An aspartate on one of the target's helices anchors this site, accepting backbone hydrogen bonds from the CDR3 loop of the starting nanobody. The target is a Spo0E-like sporulation regulatory protein from Listeria. All structures and effects on binding here come from computational prediction, so they are plausible estimates and not measurements.

Target: MISERQKLLNSIYQQLATVRTHSERYAENVSEKMLNASNKELELILGDVISYQLDYERKMENHPPRRRGDYDYR

Starting nanobody: EVQLVESGGGLVQPGGSLRLSCVGSGRGVDRQARGWYRQAPGQEPEFLARITFSGSTEYADSVKGRFTISRDLAKSTVYLQMDYLKPEDTAVYYCNAYRFVLGREAWGQGTQVTVSS

Co-folded model of the target and the binder:
Amino acid sequence: MISERQKLLNSIYQQLATVRTHSERYAENVSEKMLNASNKELELILGDVISYQLDYERKMENHPPRRRGDYDYR
Amino acid sequence: EVQLVESGGGLVQPGGSLRLSCVGSGRGVDRQARGWYRQAPGQEPEFLARITFSGSTEYADSVKGRFTISRDLAKSTVYLQMDYLKPEDTAVYYCNAYRFVLGREAWGQGTQVTVSS
Repeated sequence: MISERQKLLNSIYQQLATVRTHSERYAENVSEKMLNASNKELELILGDVISYQLDYERKMENHPPRRRGDYDYR
Repeated sequence: EVQLVESGGGLVQPGGSLRLSCVGSGRGVDRQARGWYRQAPGQEPEFLARITFSGSTEYADSVKGRFTISRDLAKSTVYLQMDYLKPEDTAVYYCNAYRFVLGREAWGQGTQVTVSS
């Protein structure tokens, strides 16, 4: 049976696979924050990554892409 | 841009109740941790409550049992139910949205709560 911590980790990694294709620097920051994260911090990270991806998708929808990989959330 | 607007503050007698609302707008605001703080004049802001994307809640010891954070995701709104209010709860109440990875916060303008006889 998968622990709650492992479920959180798996969810974050799944999100990072997509995020990394356009935001490598952000994905590295996420990976760094995960190293010593408590379960509570992992919940915050998961929400952050999902929010980041939604913002990326909305921006691509409204603004034609200039280059893939140049997007970084400021 | 995330934008947050608080409402529901006012004047209430000791022992009374108020419910504050925080409407959020902007991309991904429903996935960010949302929280409530308060600040009385000349004081540092005090953390009160937080709700994460997964629905997990956290409360400051000073308000645990009296304040309840909740949300309505369909309206992008977070609430703070405040019961058994005391004069020391008088403050401007702020909601925020917190992005842990980037270490950034967005703040509302605040709503005044005054607890007085």

Numbering runs sequentially along each chain, without an antibody scheme. That aspartate is the target's Asp48, and every substitution is in the nanobody.

The first design changes glycine 103 to aspartate in CDR3, where the glycine has no steady target contact. Predicted affinity is about the same. The aspartate finds no partner either, which probably explains the indifference, and the starting sequence remains the working design.

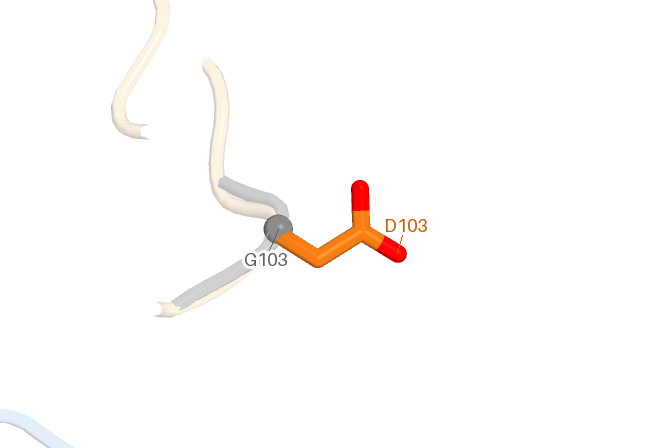
Glycine 103 to aspartate, with no target residue near enough to draw; close-ups show old side chains gray, new ones orange and target residues blue. Here and below, any dashes link polar atoms that lie close in one sampled model; the text follows the consensus of the predictions, so the two can differ.

Next comes tyrosine 98 to arginine, at a CDR3 position that only grazes the target's Leu44 and Asp48. Computed binding drops sharply, and the nanobody can no longer be placed reliably. Such light contacts don't explain this, though the ring may support the loop's shape.

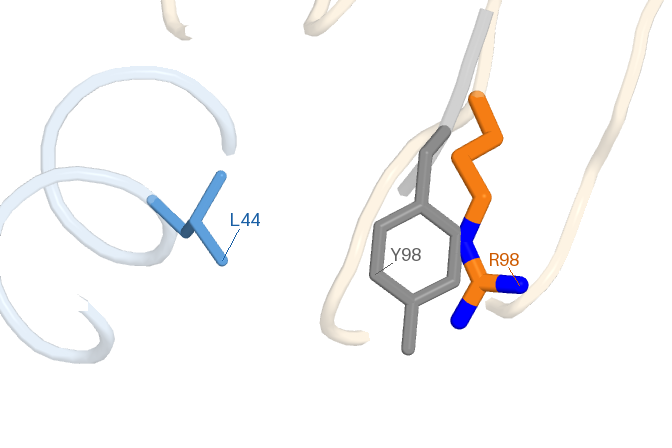
Tyrosine 98 to arginine, beside target Leu44.

In CDR1, arginine 31 to tyrosine replaces a side chain lying against the target's Ile50 and Ser51. The modelled interaction gets much stronger. Tyr31 keeps those contacts and adds Gly47 and Leu54, while the nanobody's Arg99 gains a salt bridge to target Asp55. A flat ring probably covers this largely nonpolar helix face better than a flexible, charged chain. This becomes the working design.

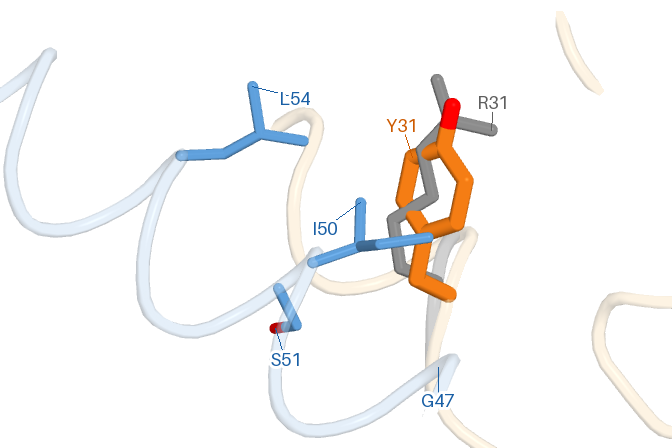
Arginine 31 to tyrosine, with target Gly47, Ile50, Ser51 and Leu54.

Arginine 99 to aspartate alters the CDR3 residue that bridges to target Asp55. Computed binding hardly moves. Asp99 rests against the target's Asp48, a like charge, and the nanobody's Arg27 gains contact with target Leu54. The salt bridge seems dispensable, but the working design keeps arginine.

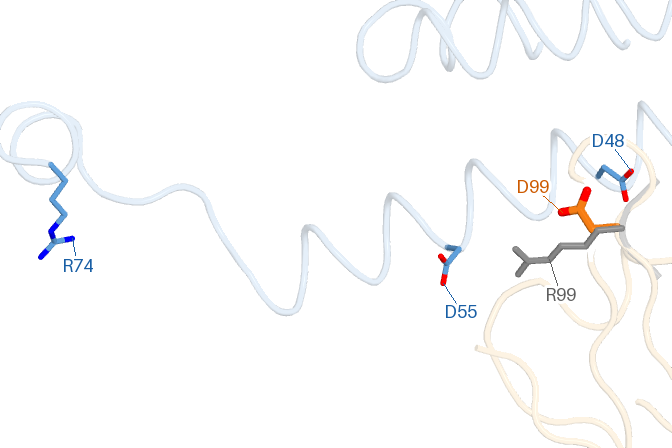
Arginine 99 to aspartate, with target Asp48, Asp55 and Arg74.

Another design pairs aspartate 30 to glycine in CDR1 with serine 54 to leucine in CDR2. The aspartate has no stable contact, while the serine hydrogen-bonds to target Glu43. The result is a predicted gain. Gly30 stays clear of the target, the new leucine lies against Glu43, and the nanobody's Thr52 settles against target Glu43 and Leu44. Closer packing or a freer CDR1 could be responsible, and both substitutions join the working design.

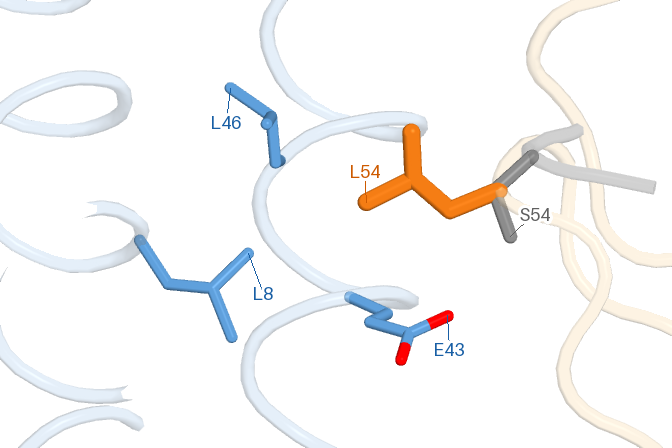
Serine 54 to leucine, with target Leu8, Glu43 and Leu46.

Leucine 102 to phenylalanine enlarges a CDR3 residue that leans on the target's Tyr26. Predicted affinity is far lower. Phe102 still touches Tyr26, so the contacts don't account for the loss; the rigid ring may fit the loop poorly.

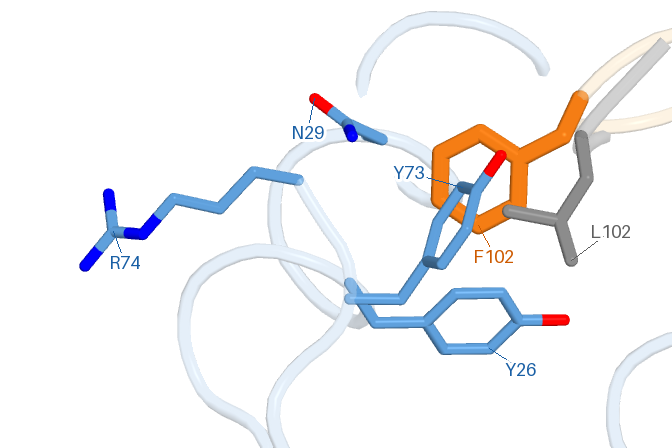
Leucine 102 to phenylalanine, with target Tyr26, Asn29, Tyr73 and Arg74.

Glycine 28 to serine comes with serine 56 to glycine. Gly28 in CDR1 skims the target's Ser51 and Leu54, while Ser56 in CDR2 touches Lys40 and hydrogen-bonds to Glu43. Computed binding is essentially level. Ser28 hydrogen-bonds to target Asp55 and, through backbone, to Ser51, but Gly56 gives up the Glu43 bond. The effects may cancel, and neither substitution is kept.

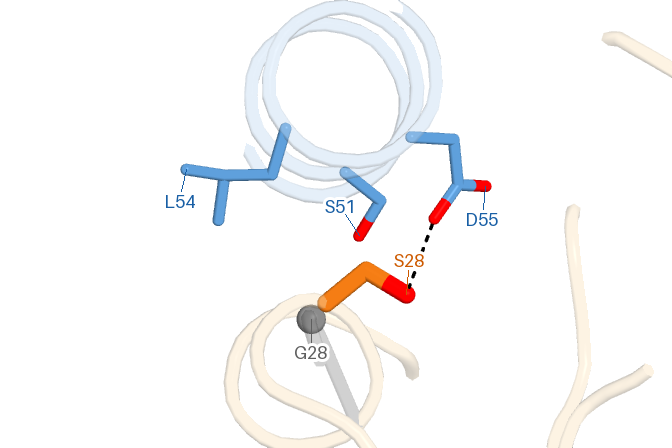
Glycine 28 to serine, with target Ser51, Leu54 and Asp55.

The next pair is tyrosine 31 to asparagine and leucine 54 to threonine. The tyrosine covers the target's Gly47, Ile50 and Leu54, and the leucine meets Glu43. A large predicted loss follows. Asn31 reaches only Ile50 and Ser51, and Thr54 hydrogen-bonds to Glu43. Reduced nonpolar coverage is a likely cause, though either substitution could contribute.

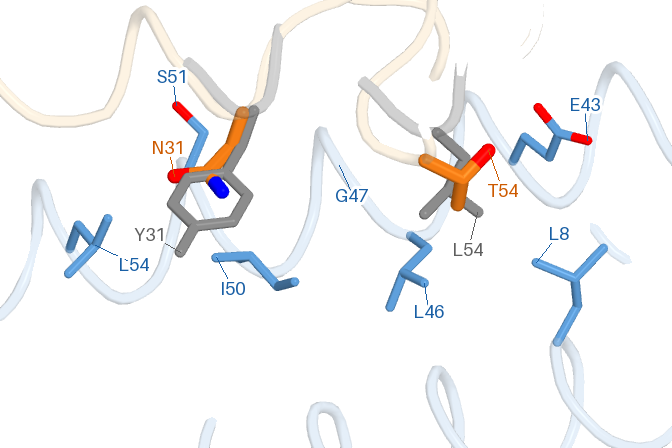
Tyrosine 31 to asparagine and leucine 54 to threonine, with target Leu8, Glu43, Leu46, Gly47, Ile50, Ser51 and Leu54.

Glycine 28 to alanine, near the target's Ser51 and Leu54, is combined with leucine 102 to proline, at the contact with target Tyr26. The modelled interaction gets weaker. Ala28 touches Ser51, but Pro102 loses Tyr26, and the nanobody's Val101 slips off target Tyr26 and Ile45. Proline may reshape CDR3, although the alanine cannot be ruled out.

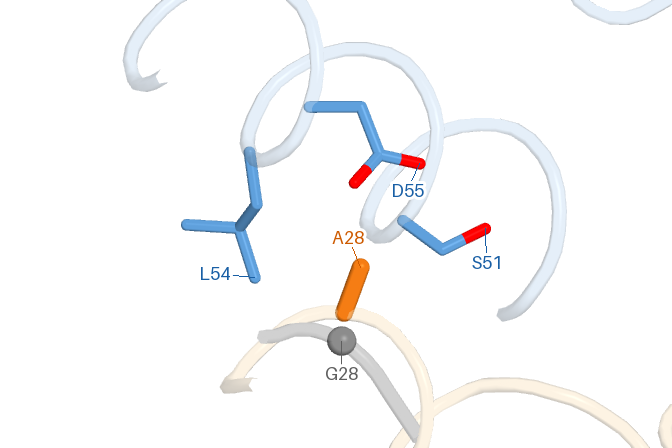
Glycine 28 to alanine, with target Ser51, Leu54 and Asp55.

Leucine 54 to arginine, beside target Glu43, accompanies glutamate 105 to aspartate, at a CDR3 position without steady contact. Predicted affinity shows no real change. Arg54 touches the target's Leu8 and Glu43 and forms a salt bridge with Glu4, while Asp105 remains unengaged. Position 54 apparently accepts another long side chain, but the working design stays put.

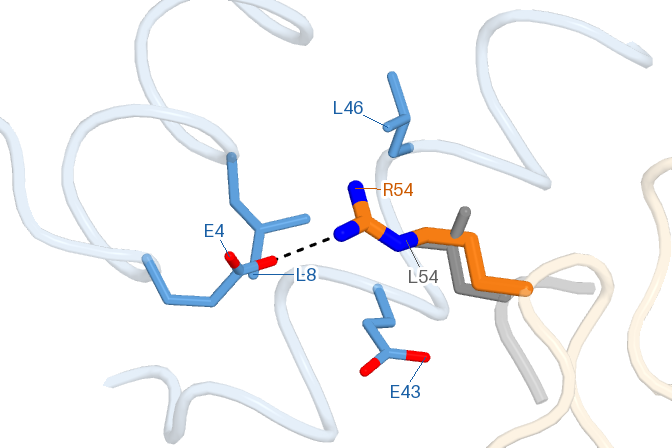
Leucine 54 to arginine, with target Glu4, Leu8, Glu43 and Leu46.

Tyrosine 31 to methionine is tried with phenylalanine 100 to tyrosine. Tyr31 spans the target's Gly47, Ile50 and Leu54; Phe100 in CDR3 nestles among Lys33, Glu41, Leu44 and Ile45, its backbone bonded to Asp48. Computed binding goes down steeply. Tyr100 retains those contacts, while Met31 trades Leu54 for Ser51. The missing ring at 31 may be the cause, but a poorly accommodated hydroxyl at 100 is also possible.

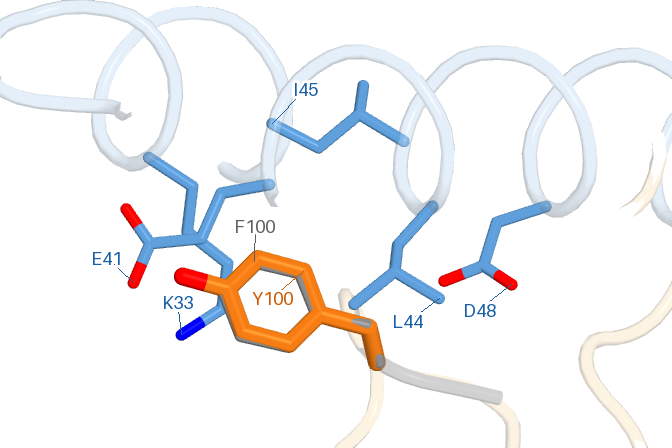
Phenylalanine 100 to tyrosine, with target Lys33, Glu41, Leu44, Ile45 and Asp48.

Tyrosine 98 to histidine and phenylalanine 100 to asparagine alter a residue that brushes target Asp48 and the ring seated by Leu44 and Ile45. Together they are computed to be strongly unfavorable. His98 has no steady contact, and Asn100 keeps only Leu44, losing the backbone bond to Asp48. A small polar residue probably underfills this spot, though the histidine may share the blame.

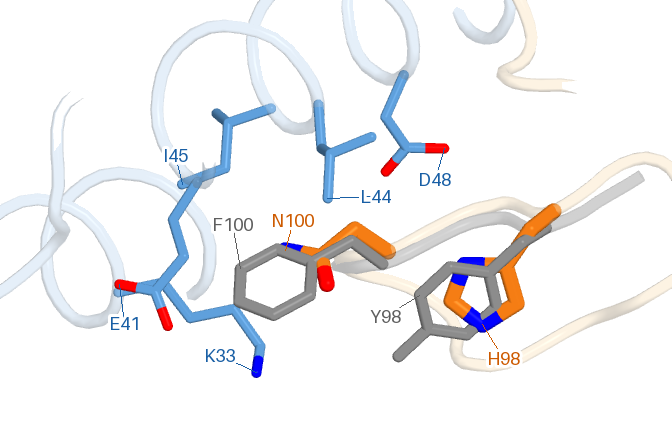
Tyrosine 98 to histidine and phenylalanine 100 to asparagine, with target Lys33, Glu41, Leu44, Ile45 and Asp48.

Arginine 99 to aspartate returns, now in a background where the arginine merely brushes target Asp48 and has no salt bridge. Computed binding goes up. Asp99 again sits near the like-charged Asp48, so the contacts don't explain the gain. With no bridge left to sacrifice, some benefit to loop shape may show through. The substitution enters the working design.

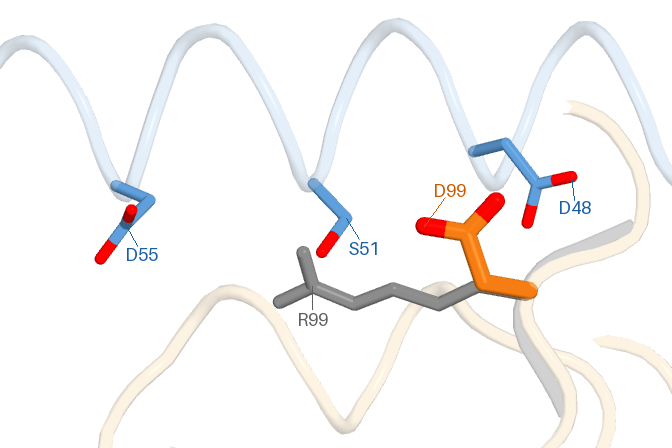
Arginine 99 to aspartate, with target Asp48, Ser51 and Asp55.

Tyrosine 31 to glutamine, on its own, replaces the ring over the target's Gly47, Ile50 and Leu54. The modelled interaction is much weaker. Gln31 touches Gly47, Ile50 and Ser51, and the nanobody's Phe53 loses target Leu46. Like arginine, asparagine and methionine, glutamine misses Leu54, suggesting that the ring's breadth matters.

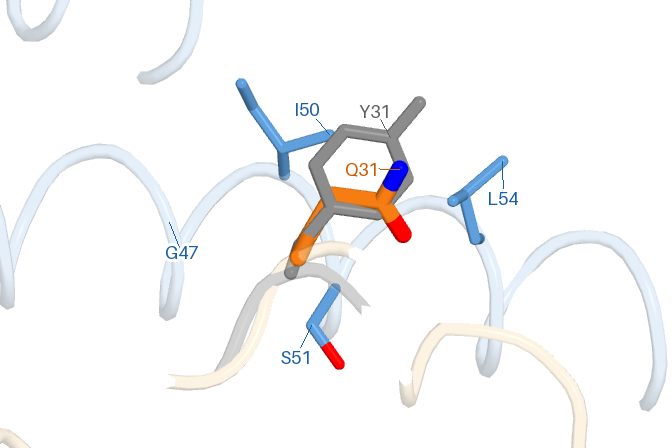
Tyrosine 31 to glutamine, with target Gly47, Ile50, Ser51 and Leu54.

Phenylalanine 100 to lysine puts a charge where the ring meets the target's Glu41, Leu44 and Ile45. The predicted loss is large. Lys100 keeps those contacts and the backbone bond to Asp48, and even adds a salt bridge to Glu41. That charge pair presumably cannot replace aromatic packing against Leu44 and Ile45.

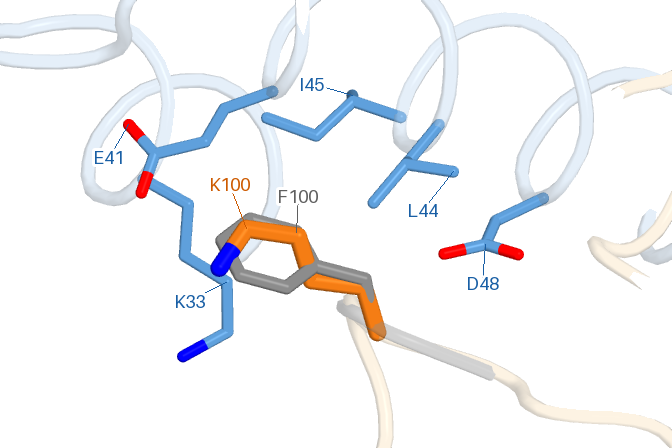
Phenylalanine 100 to lysine, with target Lys33, Glu41, Leu44, Ile45 and Asp48.

Aspartate 99 to asparagine neutralizes the charge next to target Asp48. Predicted affinity is lower. Asn99 touches Asp48 only lightly, and removing the apparent repulsion brings no benefit. The contacts give no reason for this, and aspartate stays.

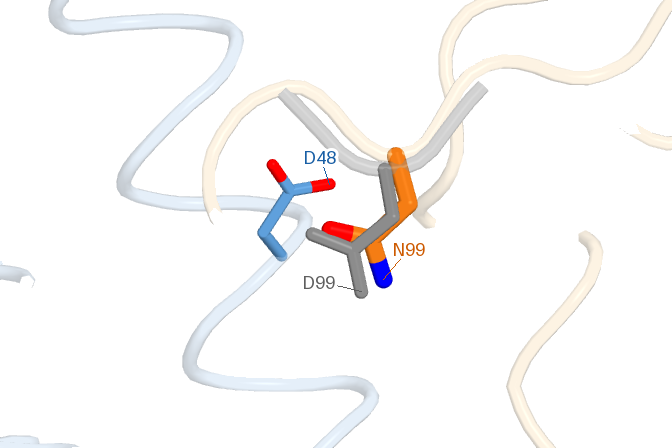
Aspartate 99 to asparagine, beside target Asp48.

The best design overall carries aspartate 30 to glycine, arginine 31 to tyrosine, serine 54 to leucine and arginine 99 to aspartate. Its interface is modelled with confidence, and its predicted affinity is far higher than at the start.

Final nanobody: EVQLVESGGGLVQPGGSLRLSCVGSGRGVGYQARGWYRQAPGQEPEFLARITFLGSTEYADSVKGRFTISRDLAKSTVYLQMDYLKPEDTAVYYCNAYDFVLGREAWGQGTQVTVSS

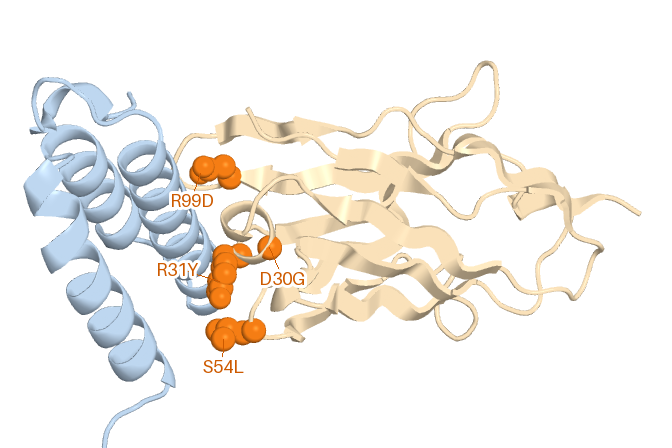
The whole final complex, with the target pale blue, the nanobody pale orange and substituted side chains as orange spheres.

For this target, the predictions favor aromatic rings on the nonpolar helix patches: the nanobody's Tyr31 across Gly47, Ile50 and Leu54, and its Phe100 against Leu44 and Ile45. They retain Phe53 beside target Leu46, backbone bonds from Phe100 and Val101 to target Asp48, and hydrogen bonds from Thr52 and Ser56 to target Glu43. On the nanobody, they also favor leucine at 102, tyrosine at 98 and, in this background, aspartate at 99. Leucine or arginine appears to suit 54, though neither was introduced alone. They argue against flexible or small polar replacements for the rings at 31, 98 and 100, against phenylalanine and possibly proline at 102, and against giving up aromatic packing for a salt bridge.